Designing a minibinder for a basic surface on a nitroreductase

A site crowded with arginine and lysine is awkward to bind. Those side chains are flexible and well solvated, so a binder has to make up for the water it displaces while also fitting the nonpolar patches and exposed backbone between them. That was the problem posed by this nitroreductase from Gammaproteobacteria.

Target sequence: MRRQLRRGDDRAAGGRERRAGRGEPAARPRRRVSDSPQPGLRLVRERRTVALFKPEPPPRELLLAAIDAARWAPNHHLTEPWRFFLLGAATVDAMVEVAGELTLAKRGAGAAKKRRQLMEAAPHWMAVTCRRTEEAFREREDYAACCCAIQNFMLCLWEDGVACKWSTGAVTRDERFYELLGVSPDDEMVVGLFSIGYPRIIPEQKRRPVGEILTELA

Starting binder, 88 residues: MTVEEILDEVIDKINEYWDILDKKGSLSDKEFVKFWDDADEILEMAKKVQEEHKDVPEERREEVHDEILMMLDKLIQEVDKADGDFIQ

Predicted complex (target, then binder):
């Protein structure tokens, strides 16, 4: 008898996938709640992070349009604290080498080779930075604005069938990556590094029911 | 190997990594290298479903192929998140 991942076998996938809200997440159907005339609701709910990209790069014009959308994020004091870096082939090659060297130091040569190969498969790369400020509270607000800008960027791309994976791994904290971007870590911080492309597959996702995250106060 | 046997083998291999992640939270150095080798194999198995089982209706082959990719994409994302060190 074959085991089936798709069944309610918690040993296989469900219990082991570390998804939040396992208790009642299945209570919501995957289909939309209604055929509302609110296309923004569908976009927000359907956007996915993906790991597997098609090799064909989306047109550069789509990336530029998404950056234009990003800058309309809500932003306290209109500080506009974000910078967007589209990485060309030479910069991607240098970044992949930094990532490979970090992996070599941590895991060894076999892992480093695999890491380089995996990064080379993604069709587009972008970085986003946030300016630093002297006051931690203001810097936190600028960081929040950058995250809103990133979400606008990702939603805009998703409307054109383009997915992103937002990463904050070790390469984004390495001084060599800051050098590749031409920024000082004293002046700006990397908020994320994004692999961007057409998805090979769109994964399903679940979120906790609203009642688990909502508190109504008198 | 039938399409269904391919799917079951993929499920078994995916579950091995979920068991590791559930127990340890991340992959060891050896497990990390093996994972990417296994991921390449799983992608090849998905390709075989499309190309080598013409006795099975195209709709079913596409369904199995997509299911395999969906399971793999989800696992890759958790491996990357749990590792914390690197992108994609």
């Amino acid at each position: 008898m074959r085991r089936q991942l798709r069944r309610g076998d918690d040993r296989a996938a469900g219990g082991r996938e570390r998804r939040a809200g396992r208790g009642e997440p299945a209570a919501r159907p995957r289909r939309r709640v209604s055929d509302s005339p609110q296309p923004g609701l569908r976009l927000v709910r359907e956007r996915r992070t993906v790991a597997l990209f098609k090799p064909e790069p989306p047109p550069r014009e789509l990336l530029l349009a998404a950056i234009d959308a990003a800058r309309w994020a809500p932003n306290h004091h209109l500080t506009e604290p974000w910078r967007f870096f589209l990485l060309g082939a030479a910069t991607v090659d240098a970044m992949v080498e930094v990532a490979g060297e970090l992996t070599l130091a941590k895991r060894g040569a076999g892992a480093a080779k695999k890491r380089r190969q995996l990064m080379e498969a993604a069709p587009h790369w972008m970085a986003v930075t946030c300016r630093r400020t002297e006051e931690a509270f203001r810097e936190r607000e600028d960081y929040a604005a950058c995250c809103c800008a990133i979400q606008n960027f990702m939603l805009c791309l998703w409307e054109d069938g383009v997915a992103c994976k937002w990463s904050t791994g070790a390469v984004t904290r390495d001084e060599r990556f800051y050098e590749l971007l031409g920024v000082s870590p004293d002046d700006e911080m990397v908020v994320g590094l994004f692999s961007i492309g057409y998805p090979r597959i769109i994964p399903e996702q679940k979120r906790r029911p609203v009642g688990e995250i909502l508190t109504e106060l008198a | 190997m039938t399409v269904e046997e391919i799917l079951d083998e993929v499920i078994d291999k995916i579950n091995e990594y979920w068991d590791i992640l559930d127990k340890k939270g991340s992959l060891s150095d050896k497990e990390f290298v093996k994972f990417w080798d296994d991921a390449d194999e799983i992608l090849e198995m998905a390709k075989k479903v499309q190309e080598e089982h013409k006795d099975v209706p195209e709709e079913r082959r596409e369904e199995v192929h997509d299911e395999i990719l969906m399971m793999l994409d989800k696992l890759i994302q958790e491996v990357d998140k749990a590792d914390g060190d690197f992108i994609q």

In the starting model, binder helix 1 lay against the target's N-terminal stretch, and helix 2 followed the target helix carrying Arg107 and Lys114. Helix 3 crossed the target loops around Ala51 and Ile201 and led into a short tail. Every structure and binding outcome here is a prediction, with no experimental measurement behind it. Each mutant was made from the current lead, initially the starting binder, and compared with it.

1. L27D+G84N came out far worse than the current lead in predicted binding. Binder Leu27 had only grazed target Arg107, and Asp27 held no steady contact. In the tail, Asn84 gained hydrogen bonds to target Ser167 and the Gly169 backbone, where glycine had had no lasting partner. However, the pose shifted and packing on target Ala111 and Leu5 was lost, which may have outweighed the new bonds.

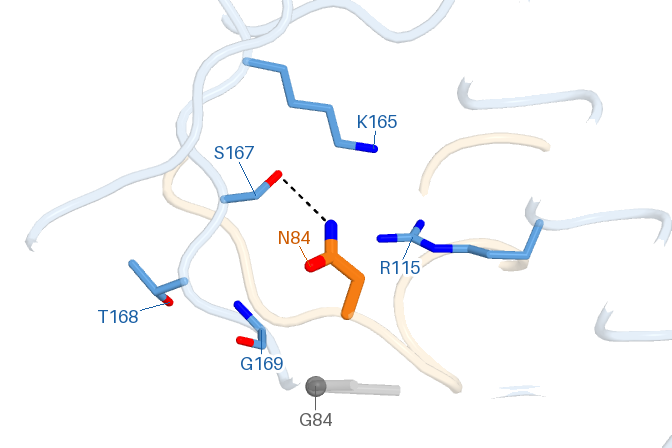
G84N near target Ser167, Thr168 and Gly169, with the old residue in gray, the new side chain in orange and target residues in blue. Throughout, dashed lines are the polar contacts of just the one model drawn; the text goes by what most predictions agree on, which may be fewer bonds.

2. E5A+D37Q: no real change in predicted binding, so the lead stayed. Position 5, in binder helix 1, had no steady target contact before or after. Gln37 in helix 2 gave up the salt bridge from Asp37 to target Lys114, suggesting that this ion pair was worth little, as exposed ones often are.

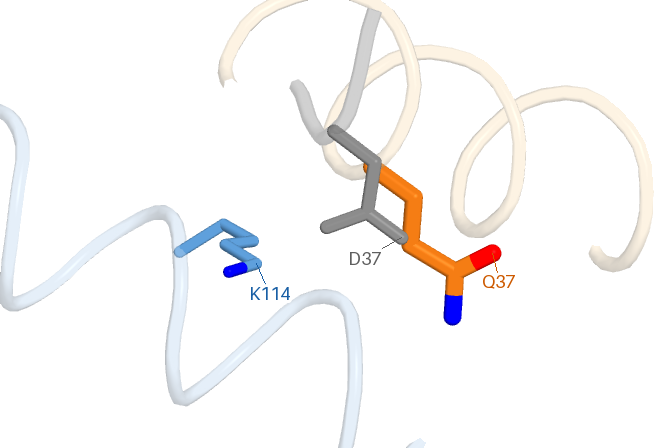
D37Q beside target Lys114.

3. T2S+E5H left the binder about equally potent in the prediction and was not kept. Neither position, both near the binder's N-terminus, engaged the target in either form. Binder Phe86 and Ile87 picked up contacts with target Thr49, to no evident benefit.

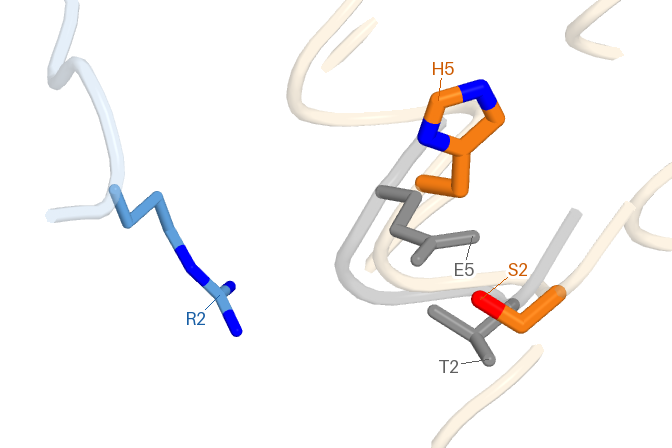
T2S and E5H with target Arg2.

4. Consider D66F+L69W. Relative to the current lead, predicted affinity fell sharply. Asp66 and Leu69 in binder helix 3 had both rested on target Ile201, with the leucine also against target Arg200. The mutant could not be placed reliably, so there were no new contacts to read. Two large aromatics may have been too much for that space.

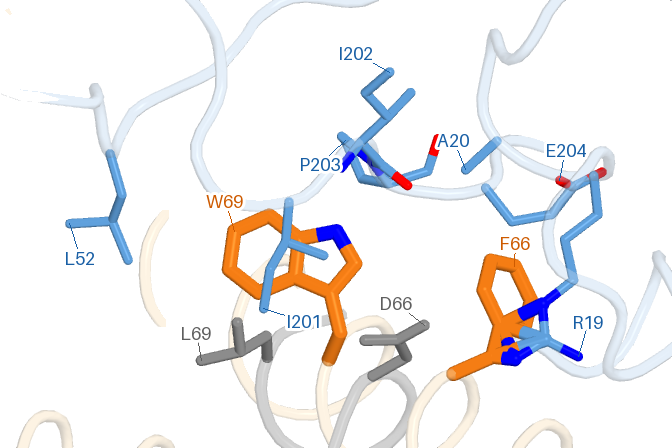
D66F and L69W near target Leu52, Ile201 and Pro203.

5. I11L+K74Y was predicted to bind worse than the current lead. In binder helix 1, Ile11 had brushed target Arg3, Gln4 and Leu5, whereas Leu11 lay against target Arg16. In helix 3, Tyr74 met target Arg11, where Lys74 had had no steady partner. The pose shifted, and the added contacts did not explain the decline.

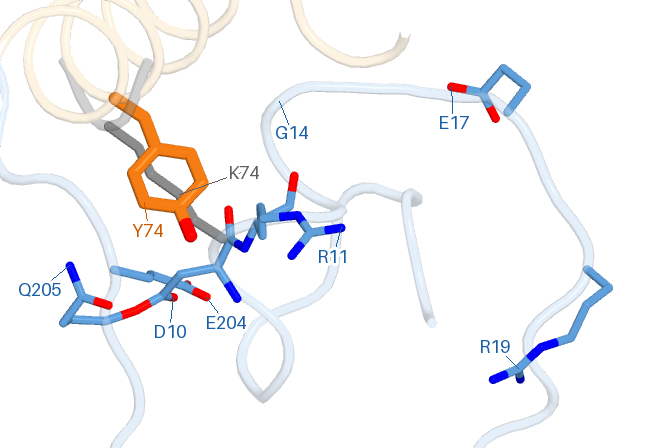
K74Y near target Asp10, Arg11 and Glu204.

6. D29M+F32R: a far worse binder by prediction, with no dependable pose. In binder helix 2, Asp29 had formed a salt bridge with target Arg107, while Phe32 lay against that arginine and target Ala111. Removing the acid and putting a positive charge beside Arg107 plausibly turned attraction into repulsion, though the two effects were not separated.

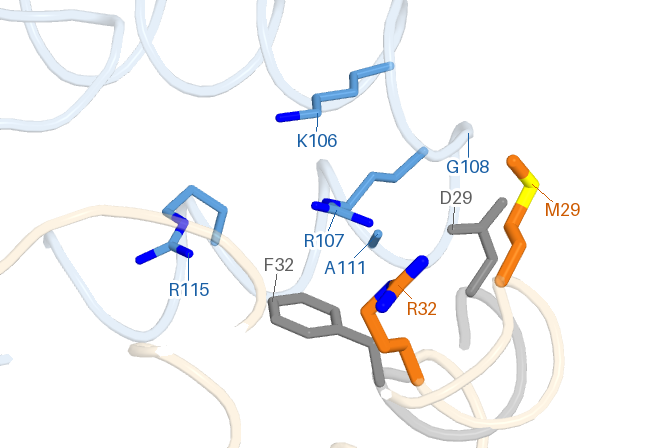
D29M and F32R near target Arg107, Ala111 and Arg115.

7. M70E+F86Y rendered the binder more potent in the prediction, and this mutant became the current lead. Met70 in binder helix 3 had leaned on target Ile201. Glu70 instead lay against target Pro203 and hydrogen-bonded to the backbone of Glu204, despite the nearby like charge. In the tail, the ring at position 86 moved from target Arg115 to Lys165, and binder Asp83 gained a salt bridge to Arg115. Binder Lys74 also settled on Pro203. The new polar contacts may have driven the gain, but neither substitution was tested alone.

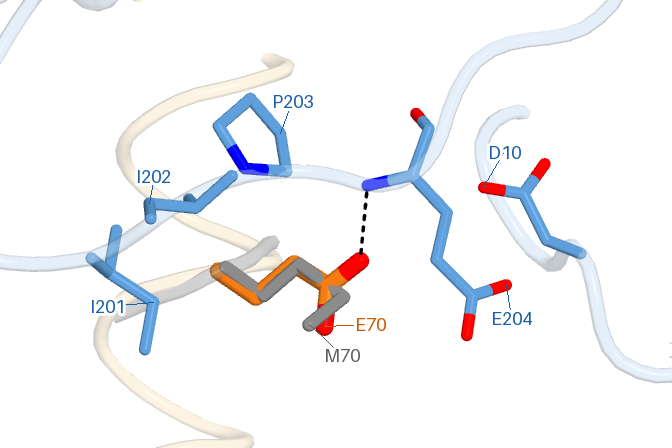
M70E beside target Ile201, Pro203 and Glu204.

8. Consider W36F+Q88H. Predicted affinity rose over the current lead, and both substitutions were carried forward. Phe36 in binder helix 2 kept the tryptophan's packing on target Lys114 and Leu118. At the binder's C-terminus, Gln88 had made only glancing contacts. His88 lay against target Trp166 and Thr168, hydrogen-bonded to Thr168, and used its own backbone to bond with target Thr49 and the Trp166 backbone. Binder Ser28 and Asp85 also gained hydrogen bonds, to target Arg107 and Ser167 respectively. A better anchored tail seemed the likeliest reason, although Phe36 may have contributed.

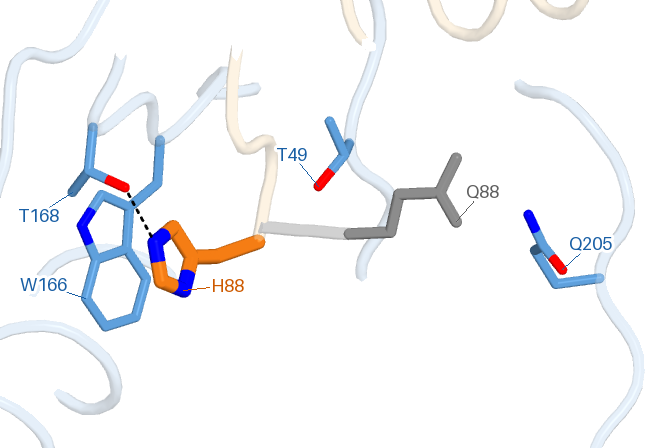
Q88H with target Thr49, Trp166 and Thr168.

9. Against the current lead, Q77V+G84N came out far worse in predicted binding. Gln77 in binder helix 3 had rested on target Thr49 and hydrogen-bonded to its backbone. Valine's side chain cannot make that bond, and it only skimmed target Ala51. Binder Asn84, like the glycine, hardly engaged the target. The pose shifted, and binder Asp85 traded its bonds to target Ser167 and Gly169 for backbone bonds to Thr168. Both mutants containing G84N had fared badly, so valine could not take all the blame.

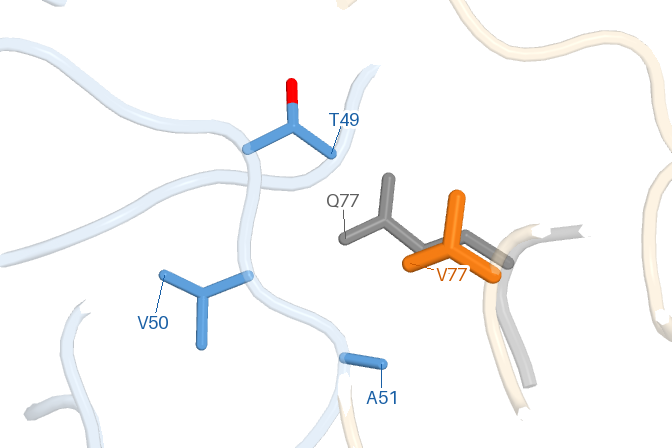
Q77V beside target Thr49, Val50 and Ala51.

10. D22N+Q77H: a far weaker predicted binder. Asn22 in binder helix 1 lost the aspartate's salt bridge to target Arg7. Binder His77 touched target Thr49, Val50, Ala51 and Lys165, but its hydrogen bond went to the backbone of Ala51 instead of Thr49. The bond from binder Ser28 to target Arg107 also disappeared. Broader packing apparently did not make up for these losses.

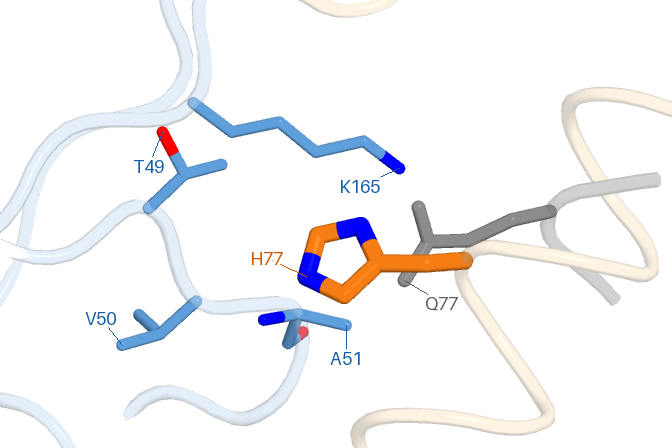
Q77H among target Thr49, Val50, Ala51 and Lys165.

11. E59N+M71F rendered the binder far less potent in the model. Position 59 in binder helix 3 had no steady contact either way. Further along, Met71 had nestled against target Leu5, a contact that Phe71 lost as the pose shifted. A rigid ring may have fitted poorly where flexible methionine could adapt.

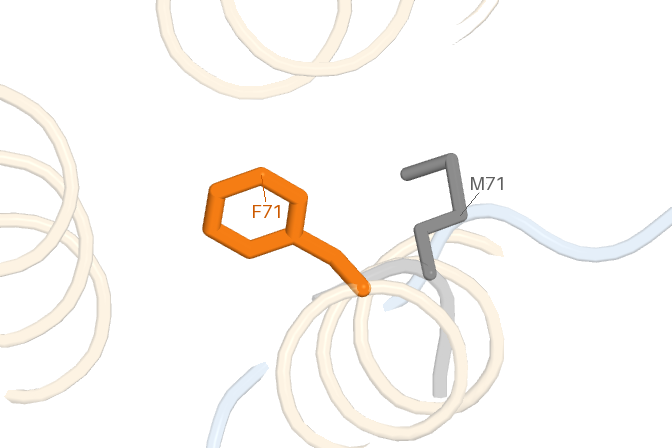
M71F, with the old binder laid onto the new pose and no target residue close enough to draw.

12. Consider F32V+L69F. Computed affinity dropped far below that of the current lead. Binder Phe69 still lay on target Arg200 and Ile201, as leucine had, but the shorter Val32 kept only target Ala111 and lost Arg107. The pose moved, and binder Ser28 and Asp29 lost their hydrogen bond and salt bridge to that arginine. This pointed to a loosened hold on Arg107, without clearing Phe69.

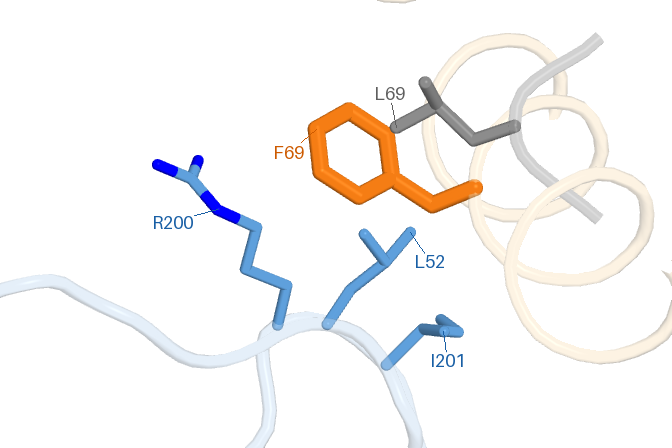
L69F near target Leu52, Arg200 and Ile201.

13. F32L+D85N was predicted to bind worse than the current lead. Binder Leu32 kept contact with target Arg107 but not Ala111, so, like valine, it covered only part of the ring's footprint. In the tail, Asn85 lost the aspartate's hydrogen bonds to target Ser167 and the Gly169 backbone, perhaps because an amide is a weaker acceptor than a carboxylate. Either loss could have mattered.

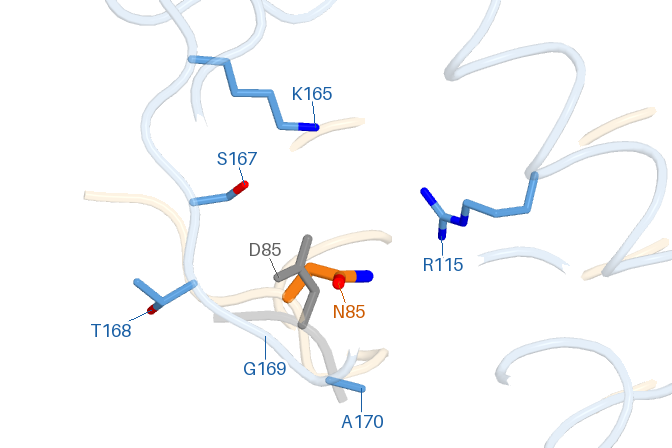
D85N near target Ser167, Thr168 and Gly169.

14. L72T+Q77E: a far worse predicted binder, for which no trustworthy pose emerged. Leu72 in binder helix 3 had covered target Leu52, and threonine is smaller and more polar. Glutamate at binder position 77 kept glutamine's shape but lacked the amide donor that had probably served the target's Thr49 backbone.

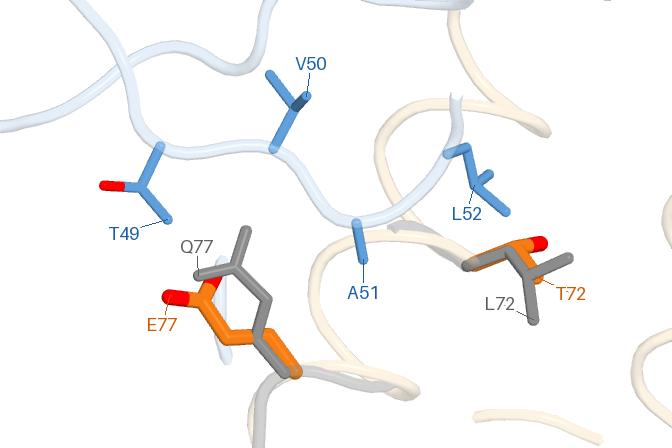
L72T and Q77E laid onto the earlier design's pose, with target Thr49, Val50, Ala51 and Leu52.

15. E70D+D80N made the binder less potent in the prediction. In binder helix 3, the shorter Asp70 kept the bond to the target's Glu204 backbone but lost the packing on Pro203. Binder Asp80 had formed salt bridges with target Arg115 and Lys165, whereas Asn80 managed only a hydrogen bond to Arg115. Lost reach, lost charge or both were plausible causes.

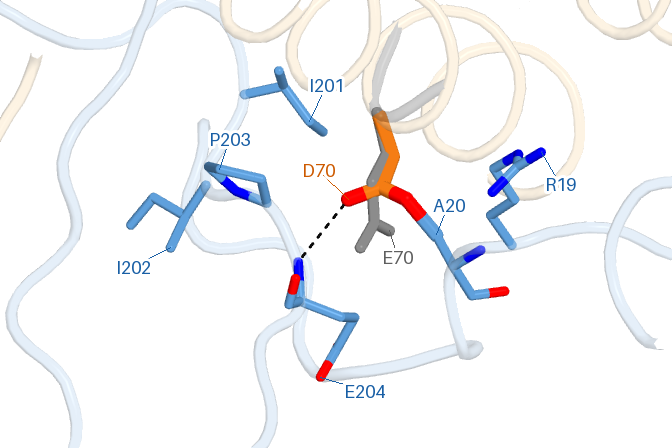
E70D near target Pro203 and Glu204, with the old binder laid onto the new pose.

16. Consider L69V+H88Y. Predicted affinity was greatly lowered relative to the current lead. Binder Val69 lost target Ile201 and scarcely reached Arg200. Binder Tyr88 rested on target Thr49, without the histidine's hydrogen bonds or its contacts with target Trp166 and Thr168. The pose shifted, possibly because two anchors weakened together.

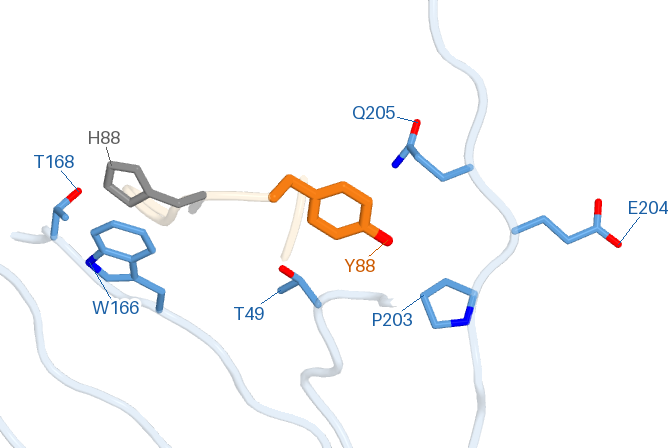
H88Y with target Thr49, Trp166 and Thr168.

17. D19E+L69R came out far worse than the current lead in predicted binding and gave no reliable pose. Asp19 in binder helix 1 had paired with target Arg6, and glutamate preserved that charge. Arginine at binder position 69 was the likelier culprit, since it put a positive charge where leucine had lain against target Arg200 and Ile201, but it was not tested alone.

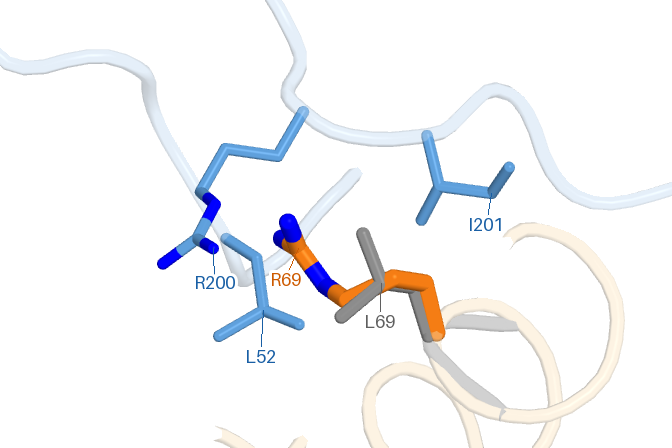
L69R laid onto the earlier design's pose, with target Leu52, Arg200 and Ile201.

The best design overall was mutant 8, which carried W36F+M70E+F86Y+Q88H. It was predicted to bind far better than the start, and its interface was modelled with confidence.

Final sequence: MTVEEILDEVIDKINEYWDILDKKGSLSDKEFVKFFDDADEILEMAKKVQEEHKDVPEERREEVHDEILEMLDKLIQEVDKADGDYIH

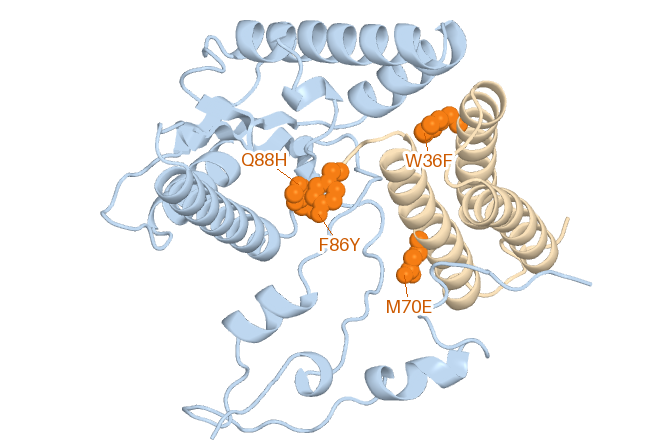
The whole final complex, with the target in pale blue, the binder in pale orange and the side chains that differ from the start as orange spheres.

Because substitutions came in pairs, the preferences at single positions are inferences. The predictions favored binder acids facing the target's basic residues: Asp29 at Arg107, Asp80 at Arg115 and Lys165, and Asp22 at Arg7, although the Asp37 bridge looked dispensable. They also favored well-fitted nonpolar side chains, with binder Phe32 spanning target Arg107 and Ala111, Leu69 on target Arg200 and Ile201, Met71 on target Leu5 and Leu72 on target Leu52. Phenylalanine sufficed at binder position 36.

Along the target's loops, the predictions favored side chains with the right reach and hydrogen-bonding groups: binder Glu70 at the Glu204 backbone, Gln77 at the Thr49 backbone, Asp85 at Ser167 and Gly169, and His88 at Trp166 and Thr168. Binder Asp73 bonded to the backbone of target Ala51 and Leu52 but was never varied. The changes to avoid, on this evidence, were placing arginine beside target arginines, resizing binder Leu69, removing the ring of Phe32, and replacing Gln77 or Gly84, even when the replacement offered new contacts.